# Side-chain substitutions in a minibinder against a Pseudomonas haloacid dehalogenase

The chosen site on haloacid dehalogenase from Pseudomonas sets acidic side chains and exposed loop backbone beside aromatic rings and a proline. A binder must cover the nonpolar groups without depriving their polar neighbors of water or other partners. The starting design was a 74-residue minibinder that presented two helices to this surface. All structures and binding outcomes described here were computed, not measured.

Target sequence: MSYFDEFLIDTLQKKGIGFLQLSKTEEAKLINEIQKKFTFVGSKIDWSTVKNSVNLNTLDRLEALAQISEALSHLTVKNVCFLGDSAIDHAYIVQIDDIKEAIDIFSEIPQHTYVFPENLCWIACITFEGDFDYVDLRPTDCSPPPTSQ

Starting binder: NPILNALFGALEFLREEIDNLKRMIRAAEADKGSKKAAELAKELKEELAEVRKEFEAVFEEYSKELAEWAKANQ

Predicted complex (target, then binder):
Amino acid sequence: MSYFDEFLIDTLQKKGIGFLQLSKTEEAKLINEIQKKFTFVGSKIDWSTVKNSVNLNTLDRLEALAQISEALSHLTVKNVCFLGDSAIDHAYIVQIDDIKEAIDIFSEIPQHTYVFPENLCWIACITFEGDFDYVDLRPTDCSPPPTSQ
Amino acid sequence: NPILNALFGALEFLREEIDNLKRMIRAAEADKGSKKAAELAKELKEELAEVRKEFEAVFEEYSKELAEWAKANQ
Repeated sequence: MSYFDEFLIDTLQKKGIGFLQLSKTEEAKLINEIQKKFTFVGSKIDWSTVKNSVNLNTLDRLEALAQISEALSHLTVKNVCFLGDSAIDHAYIVQIDDIKEAIDIFSEIPQHTYVFPENLCWIACITFEGDFDYVDLRPTDCSPPPTSQ
Repeated sequence: NPILNALFGALEFLREEIDNLKRMIRAAEADKGSKKAAELAKELKEELAEVRKEFEAVFEEYSKELAEWAKANQ
């Protein structure tokens, strides 16, 4: 278990944030599901190939993180997966109620962090260096929530 | 470990530079219709690209040093 896994677990525990650490096998399954849906350049989704993706790179870090948290909180999901590309050895599951705090904590790890509900209906990438993208993968023929949300 | 500390500090510094450049680009682009602001935004985007390259280089070195440290402390 890496230094950053230990830091992450300690931070989540001190803040009272419930989490589940996934095994390497469980992480590999999540990686495989993501790789089926997206084209990659290295360890990063090639967002230029993703229809309807949203790029937040022109926003301040705090504003971008807040938008990602807000978008996730409007999904009808209970659990959110966090998967790092380099610094942490494990993926983690956190409850939606803690998502804003969890995103802030994971954003401080020097890696690319993928954030997505277990059903992969939505996915974002947040990076330590300030690249932020997301896409909503839900079918458009389902009535979306009002634009004010 | 003073080498790891120095490299992580460099990563934090470069992240702050990236954040600052992004804010300046946003401010320049908010001045719609200004040719001076558009030229500044272009120059800042070029600088941002160079800072991102430096970040990637430092990150690669940090990752190597972290792996060496972890190996030595197994």

At the outset, the binder's first helix ran from the target's Pro110, past Phe128 and Glu108, to Asp60 and Glu63. The second helix met the target's Asp131, Glu129, Phe128, Pro110 and Phe4. Each round modified the best design so far and was judged against it.

## 1. Arginine in place of Glu56

What was modeled first was arginine in place of Glu56, on the binder's second helix, and it appeared to enhance binding. Neither side chain held a steady contact with the target. The target's Glu129 lay nearby, however, so exchanging a negative charge for a positive one may have eased repulsion at a distance. Arg56 was carried forward.

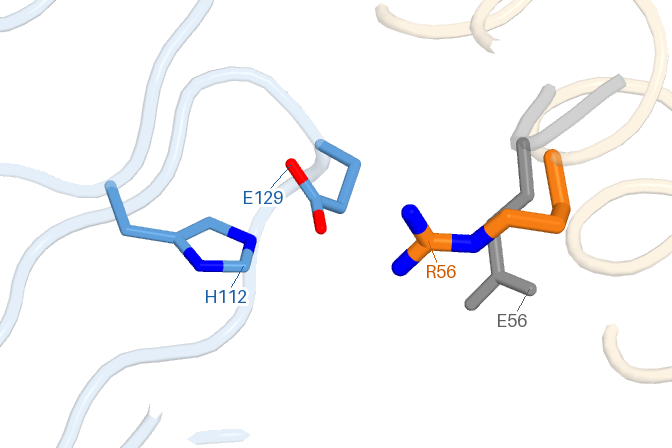
Arginine in place of Glu56 near the target's His112 and Glu129, with the old side chain gray, the new one orange and target residues blue. Only one of the repeated predictions is pictured each time, with dashes for its possible hydrogen bonds; only those that persist from model to model count as bonds in the text.

## 2. Lysine in place of Ala57

Lysine in place of Ala57, the next residue along that helix, was expected to leave affinity essentially intact. Neither residue engaged the target, and a new contact between the binder's Leu66 and the target's Phe4 brought no evident benefit. The added charge was probably too remote to matter, and Ala57 stayed.

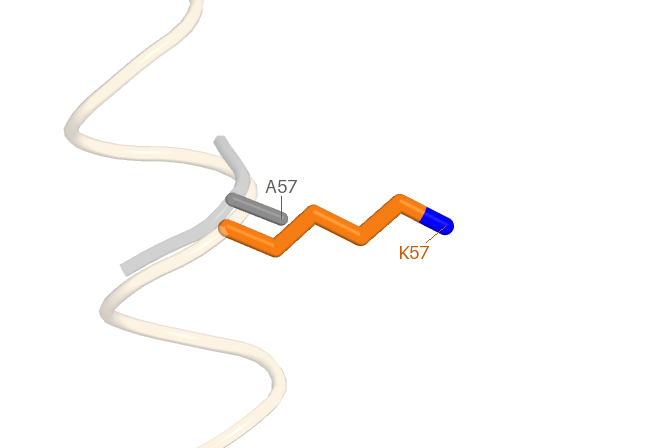
Lysine in place of Ala57, with no target residue close enough to be drawn.

## 3. Arginine in place of Glu12

Carrying arginine in place of Glu12 on its first helix, the binder was predicted to bind far better than the best design so far. The glutamate had only grazed the target's Phe128, whereas arginine lay against that ring and formed a salt bridge with the target's Glu108. Its long stem and positive tip plausibly suited a spot where an aromatic residue adjoined an acid. On the second helix, Arg52 gained a salt bridge with the target's Glu129 and Arg56 came to rest against the same residue. Arg12 was kept.

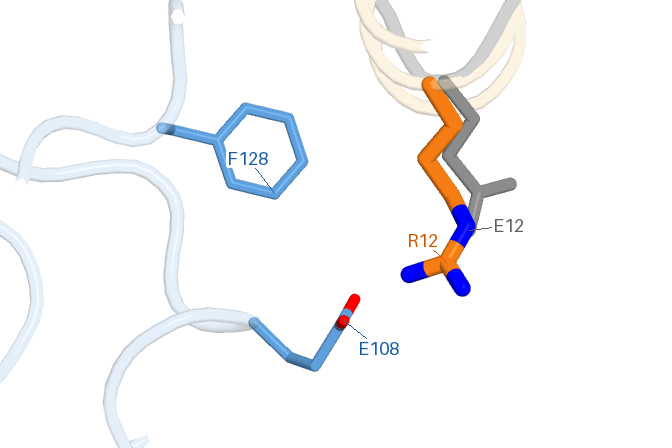
Arginine in place of Glu12, with the target's Glu108 and Phe128.

## 4. Threonine in place of Phe55

For threonine in place of Phe55, on the second helix, the computed effect on binding was strongly unfavorable. Phenylalanine had covered the target's Phe128 and Glu129, but the small, polar threonine reached only Glu129. The binder's Leu11 and Phe59 gained contacts with the target's Phe128 and Gln111, respectively. Against this, Arg12 and Arg52 lost their salt bridges to Glu108 and Glu129, and the binder's Asp19 left the target's Arg61. The ring seemed to help seat both helices, and it was retained.

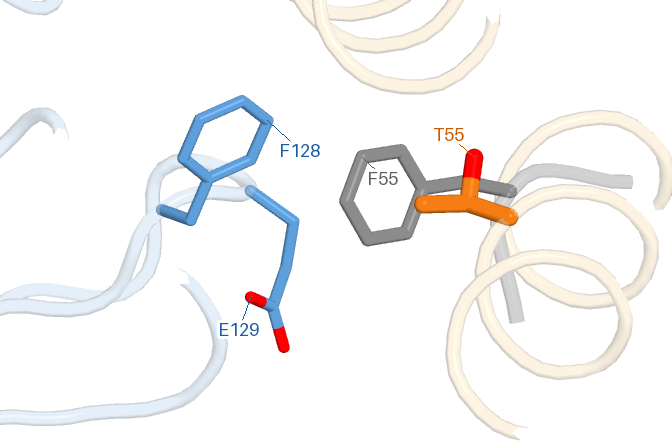
Threonine in place of Phe55, with the target's Phe128 and Glu129.

## 5. Leucine in place of Ile18

Leucine was modeled in place of Ile18, on the first helix, and it appeared to impair binding severely. Both isomers made only glancing contact with the target's Glu129, so the contacts did not explain the result. The different branching may have disturbed the fit between the binder's own helices. Ile18 remained.

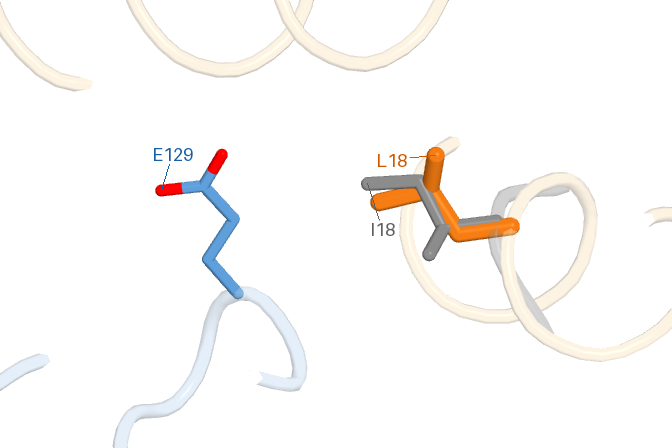
Leucine in place of Ile18, with the target's Glu129.

## 6. Phenylalanine in place of Arg26

Phenylalanine in place of Arg26, late in the first helix, was expected to lower affinity sharply. Arginine had formed a salt bridge with the target's Glu63, and without it the binder could not be placed reliably on the target. An uncharged ring was presumably a poor partner for a patch bearing Glu63 and Asp60. The substitution was discarded.

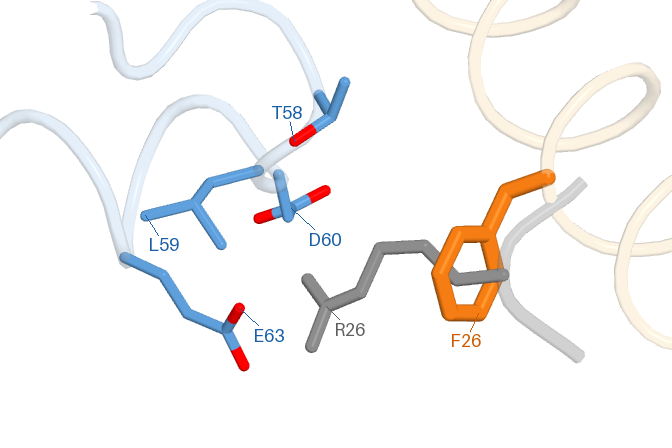
Phenylalanine in place of Arg26, with the target's Thr58, Leu59, Asp60 and Glu63.

## 7. Glutamine in place of Arg15

With glutamine in place of Arg15 on the first helix, the binder was predicted to bind far worse. Arginine had lain against the target's Arg61 and Phe128 and paired with Glu108, at the price of bringing its charge close to that of Arg61. Glutamine kept the Arg61 contact and hydrogen-bonded to the backbone of Phe128, but gave up the salt bridge. The binder's Leu11 gained contact with Phe128, while Arg52 lost its bridge to Glu129 and Arg56 no longer leaned on that acid. These losses apparently outweighed any relief of repulsion, and Arg15 stayed.

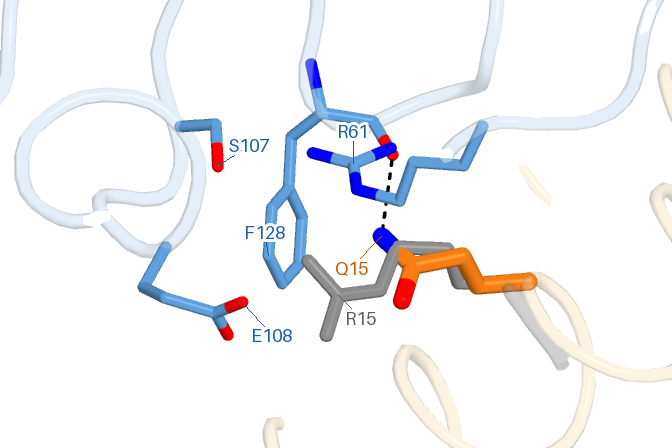
Glutamine in place of Arg15, with the target's Arg61, Ser107, Glu108 and Phe128.

## 8. Arginine in place of Leu11

The computed effect of arginine in place of Leu11, also on the first helix, was highly unfavorable for binding. Leucine had just brushed the target's Phe128, and the variant yielded no dependable model of the complex. Although arginine had suited position 12, here it may have forced a bulky, charged group into a nonpolar space. Leu11 was retained.

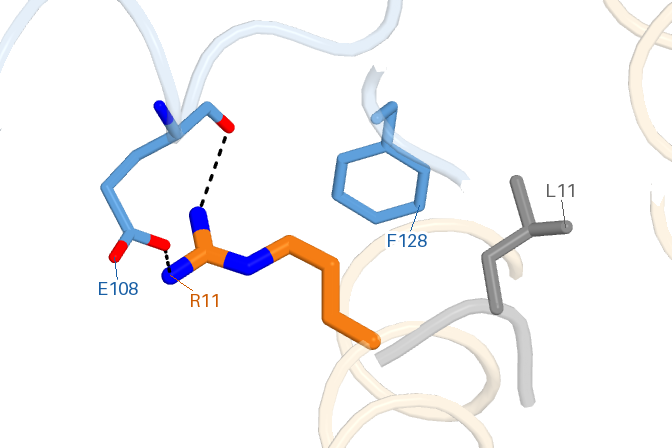
Arginine in place of Leu11, with the target's Glu108 and Phe128.

## 9. Alanine in place of Arg52

This round modeled alanine in place of Arg52, on the second helix, and binding appeared to suffer greatly. Arginine had bridged the target's Glu129 and Asp131, which a methyl group could neither reach nor neutralize. The binder's position became uncertain, suggesting that this pairing anchored the helix. Arg52 was kept.

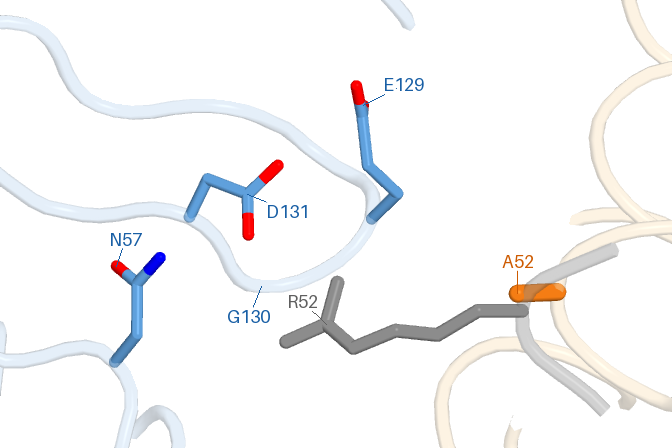
Alanine in place of Arg52, with the target's Asn57, Glu129, Gly130 and Asp131.

## 10. Lysine in place of Phe55

Lysine in place of Phe55 was expected to reduce affinity substantially. Where the second helix had set a ring against the target's Phe128 and Glu129, no convincing bound arrangement now emerged. Read alongside threonine, this implied that the position needed a broad nonpolar surface, which a flexible, charged chain could not supply even beside an acid. Phe55 again stayed.

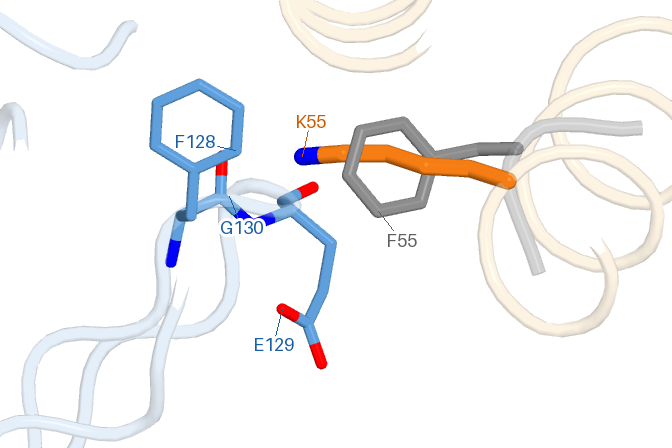
Lysine in place of Phe55, with the target's Phe128, Glu129 and Gly130.

## 11. Glutamate in place of Arg56

Carrying glutamate in place of Arg56, a reversal of the first substitution, the binder was predicted to bind far worse. By now this arginine both rested on the target's Glu129 and formed a salt bridge with it. Glutamate made no lasting contact, and the binder's Arg52 also lost its bridge to Glu129. The penalty exceeded the original gain, perhaps because Arg56 had since become directly engaged. The arginine remained.

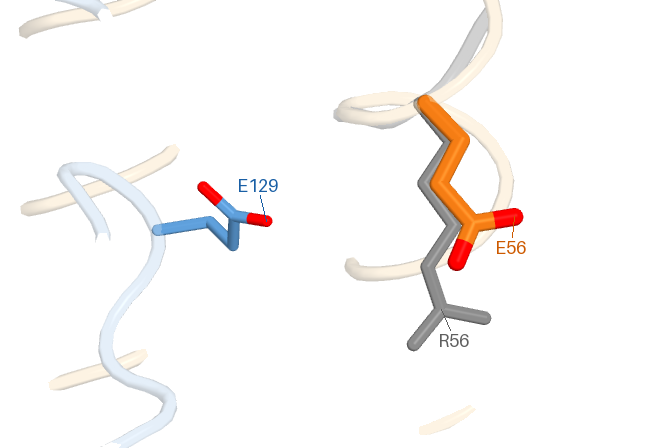
Glutamate in place of Arg56, with the target's Glu129.

## 12. Tyrosine in place of Phe59

Tyrosine in place of Phe59, on the second helix, had a favorable computed effect on binding. Phenylalanine had sat against the target's Pro110, whereas tyrosine lightly touched Ser86, Pro110, Gln111 and His112. The binder's Leu11 also settled against the target's Phe128. The hydroxyl may have suited the polar surroundings of the proline, though such faint contacts left the reason uncertain. Tyr59 was carried forward.

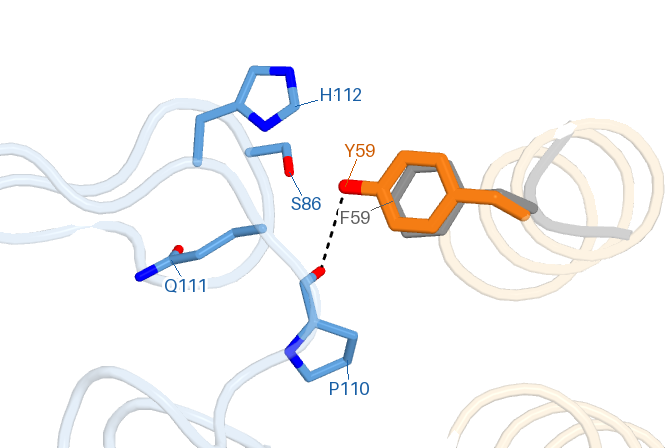
Tyrosine in place of Phe59, with the target's Ser86, Pro110, Gln111 and His112.

## 13. Substitutions at Pro2, Asn20, Val51 and Tyr62

Modeled together were tyrosine in place of Pro2 and aspartate in place of Asn20 on the first helix, with alanine in place of Val51 and phenylalanine in place of Tyr62 on the second, and they appeared to enhance binding. Positions 2, 20 and 51 had no steady target contact before or after. Phe62 met the target's Phe4 and Pro110 just as tyrosine had, and the binder's Arg52 added close packing with the target's Glu129. No single substitution could be credited, and all four were kept.

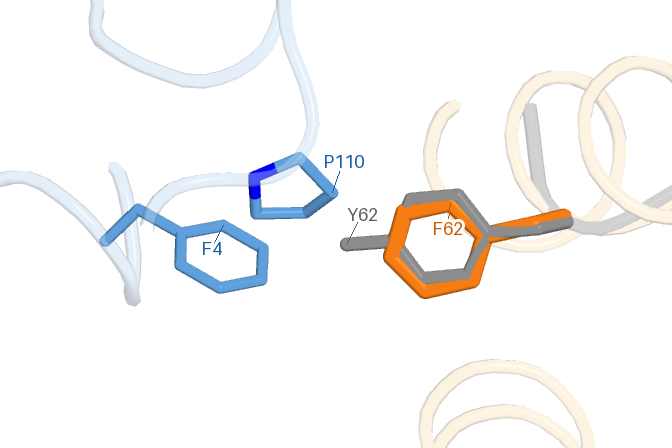
Phenylalanine in place of Tyr62, with the target's Phe4 and Pro110.

## 14. Lysine in place of Glu46

Lysine in place of Glu46, on the second helix, was expected to leave affinity about the same. Neither side chain engaged the target. As at position 57, positive charge far from the target's acids seemed to offer little, and Glu46 stayed.

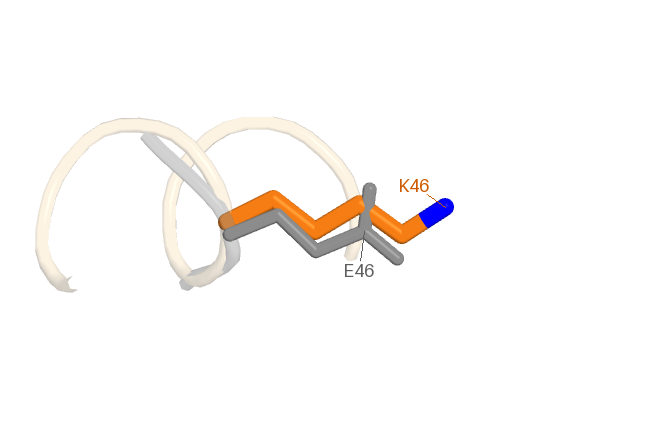
Lysine in place of Glu46, with no target residue close enough to be drawn.

## 15. Substitutions at Phe8, Leu11, Lys22 and Arg26

With alanines in place of Phe8 and Leu11, tyrosine in place of Lys22 and glutamine in place of Arg26, all on the first helix, the binder was predicted to bind far worse. Phe8 had contacted the target's Phe4, Pro110 and Phe128, and Leu11 had also lain against Phe128. Lys22 had hydrogen-bonded to the target's backbone at Asn57, Leu59 and Gly130, while Arg26 had paired with Glu63. The variant gave no trustworthy complex. Because nonpolar bulk and positive charge were removed together, the loss could not be apportioned, and none of these substitutions was kept.

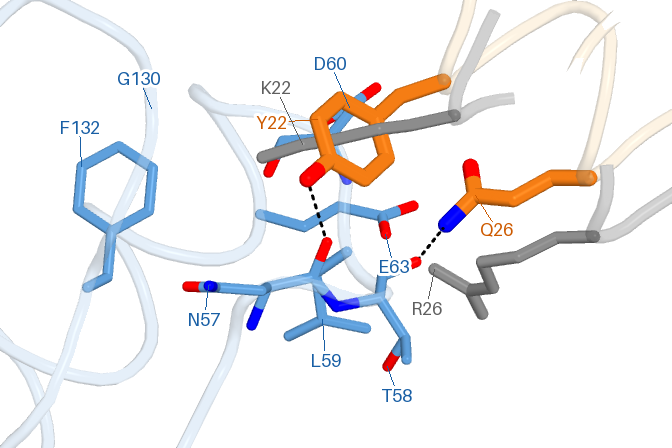
Tyrosine in place of Lys22 and glutamine in place of Arg26, with the target's Asn57, Thr58, Leu59, Asp60, Glu63, Gly130 and Phe132.

## 16. Methionine in place of Arg56

For methionine in place of Arg56, the computed effect on binding was strongly unfavorable. Methionine preserved the second helix's contact with the target's Glu129 but could not form arginine's salt bridge, and the binder's Arg52 lost both its packing and its bridge with that acid. Taken with the glutamate variant, this suggested that positive charge was needed here as well as length. Arg56 was retained.

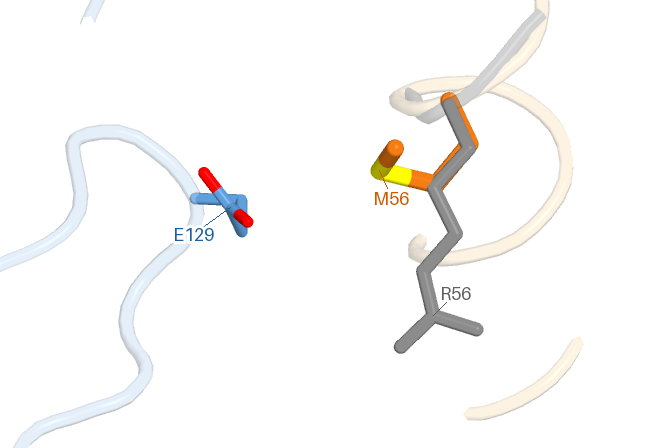
Methionine in place of Arg56, with the target's Glu129.

## The final design and what the predictions favored

The best design overall came from round 13 and was predicted to bind far better than the start, with a confidently modeled interface. It carried Tyr2, Arg12, Asp20, Ala51, Arg56, Tyr59 and Phe62.

Final binder: NYILNALFGALRFLREEIDDLKRMIRAAEADKGSKKAAELAKELKEELAEARKEFRAVYEEFSKELAEWAKANQ

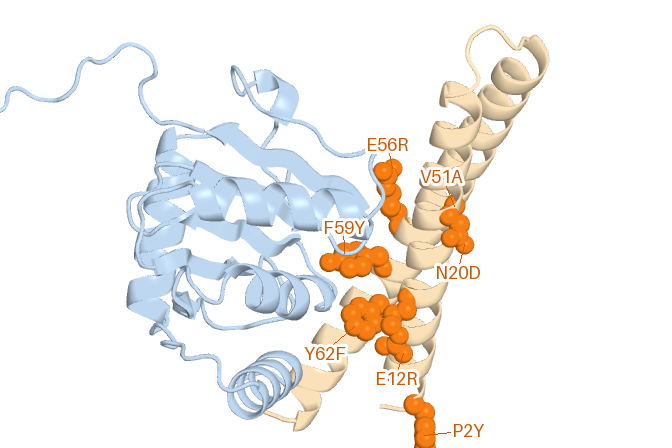
The final complex, with the target pale blue, the binder pale orange and side chains that differ from the start as orange spheres.

The predictions favored positive side chains placed directly against the target's acids: Arg15 at Glu108, Arg26 at Glu63, Arg52 at Glu129 and Asp131, and Arg56 at Glu129. Arginine was also preferred at position 12, although in the final model it kept only its contact with the target's Phe128. The binder's Asp19, Lys22 and Arg23 engaged the target's loop around Asp60, but were never tested individually.

For the nonpolar surface, the predictions favored the binder's Phe55 and Leu11 against the target's Phe128, and Tyr59 against Pro110, to whose backbone it hydrogen-bonded in the final model. The binder's Phe8, Phe62, Leu66 and Trp69 extended this cover toward the target's Phe4 and Tyr3, with their separate contributions unresolved.

The changes to avoid, on these predictions, were removing the arginines that paired with acids, placing glutamate at 12 or 56, putting a charge at 11 or a small or charged residue at 55, and exchanging Ile18 for leucine. Positive charge added away from the interface brought no predicted gain.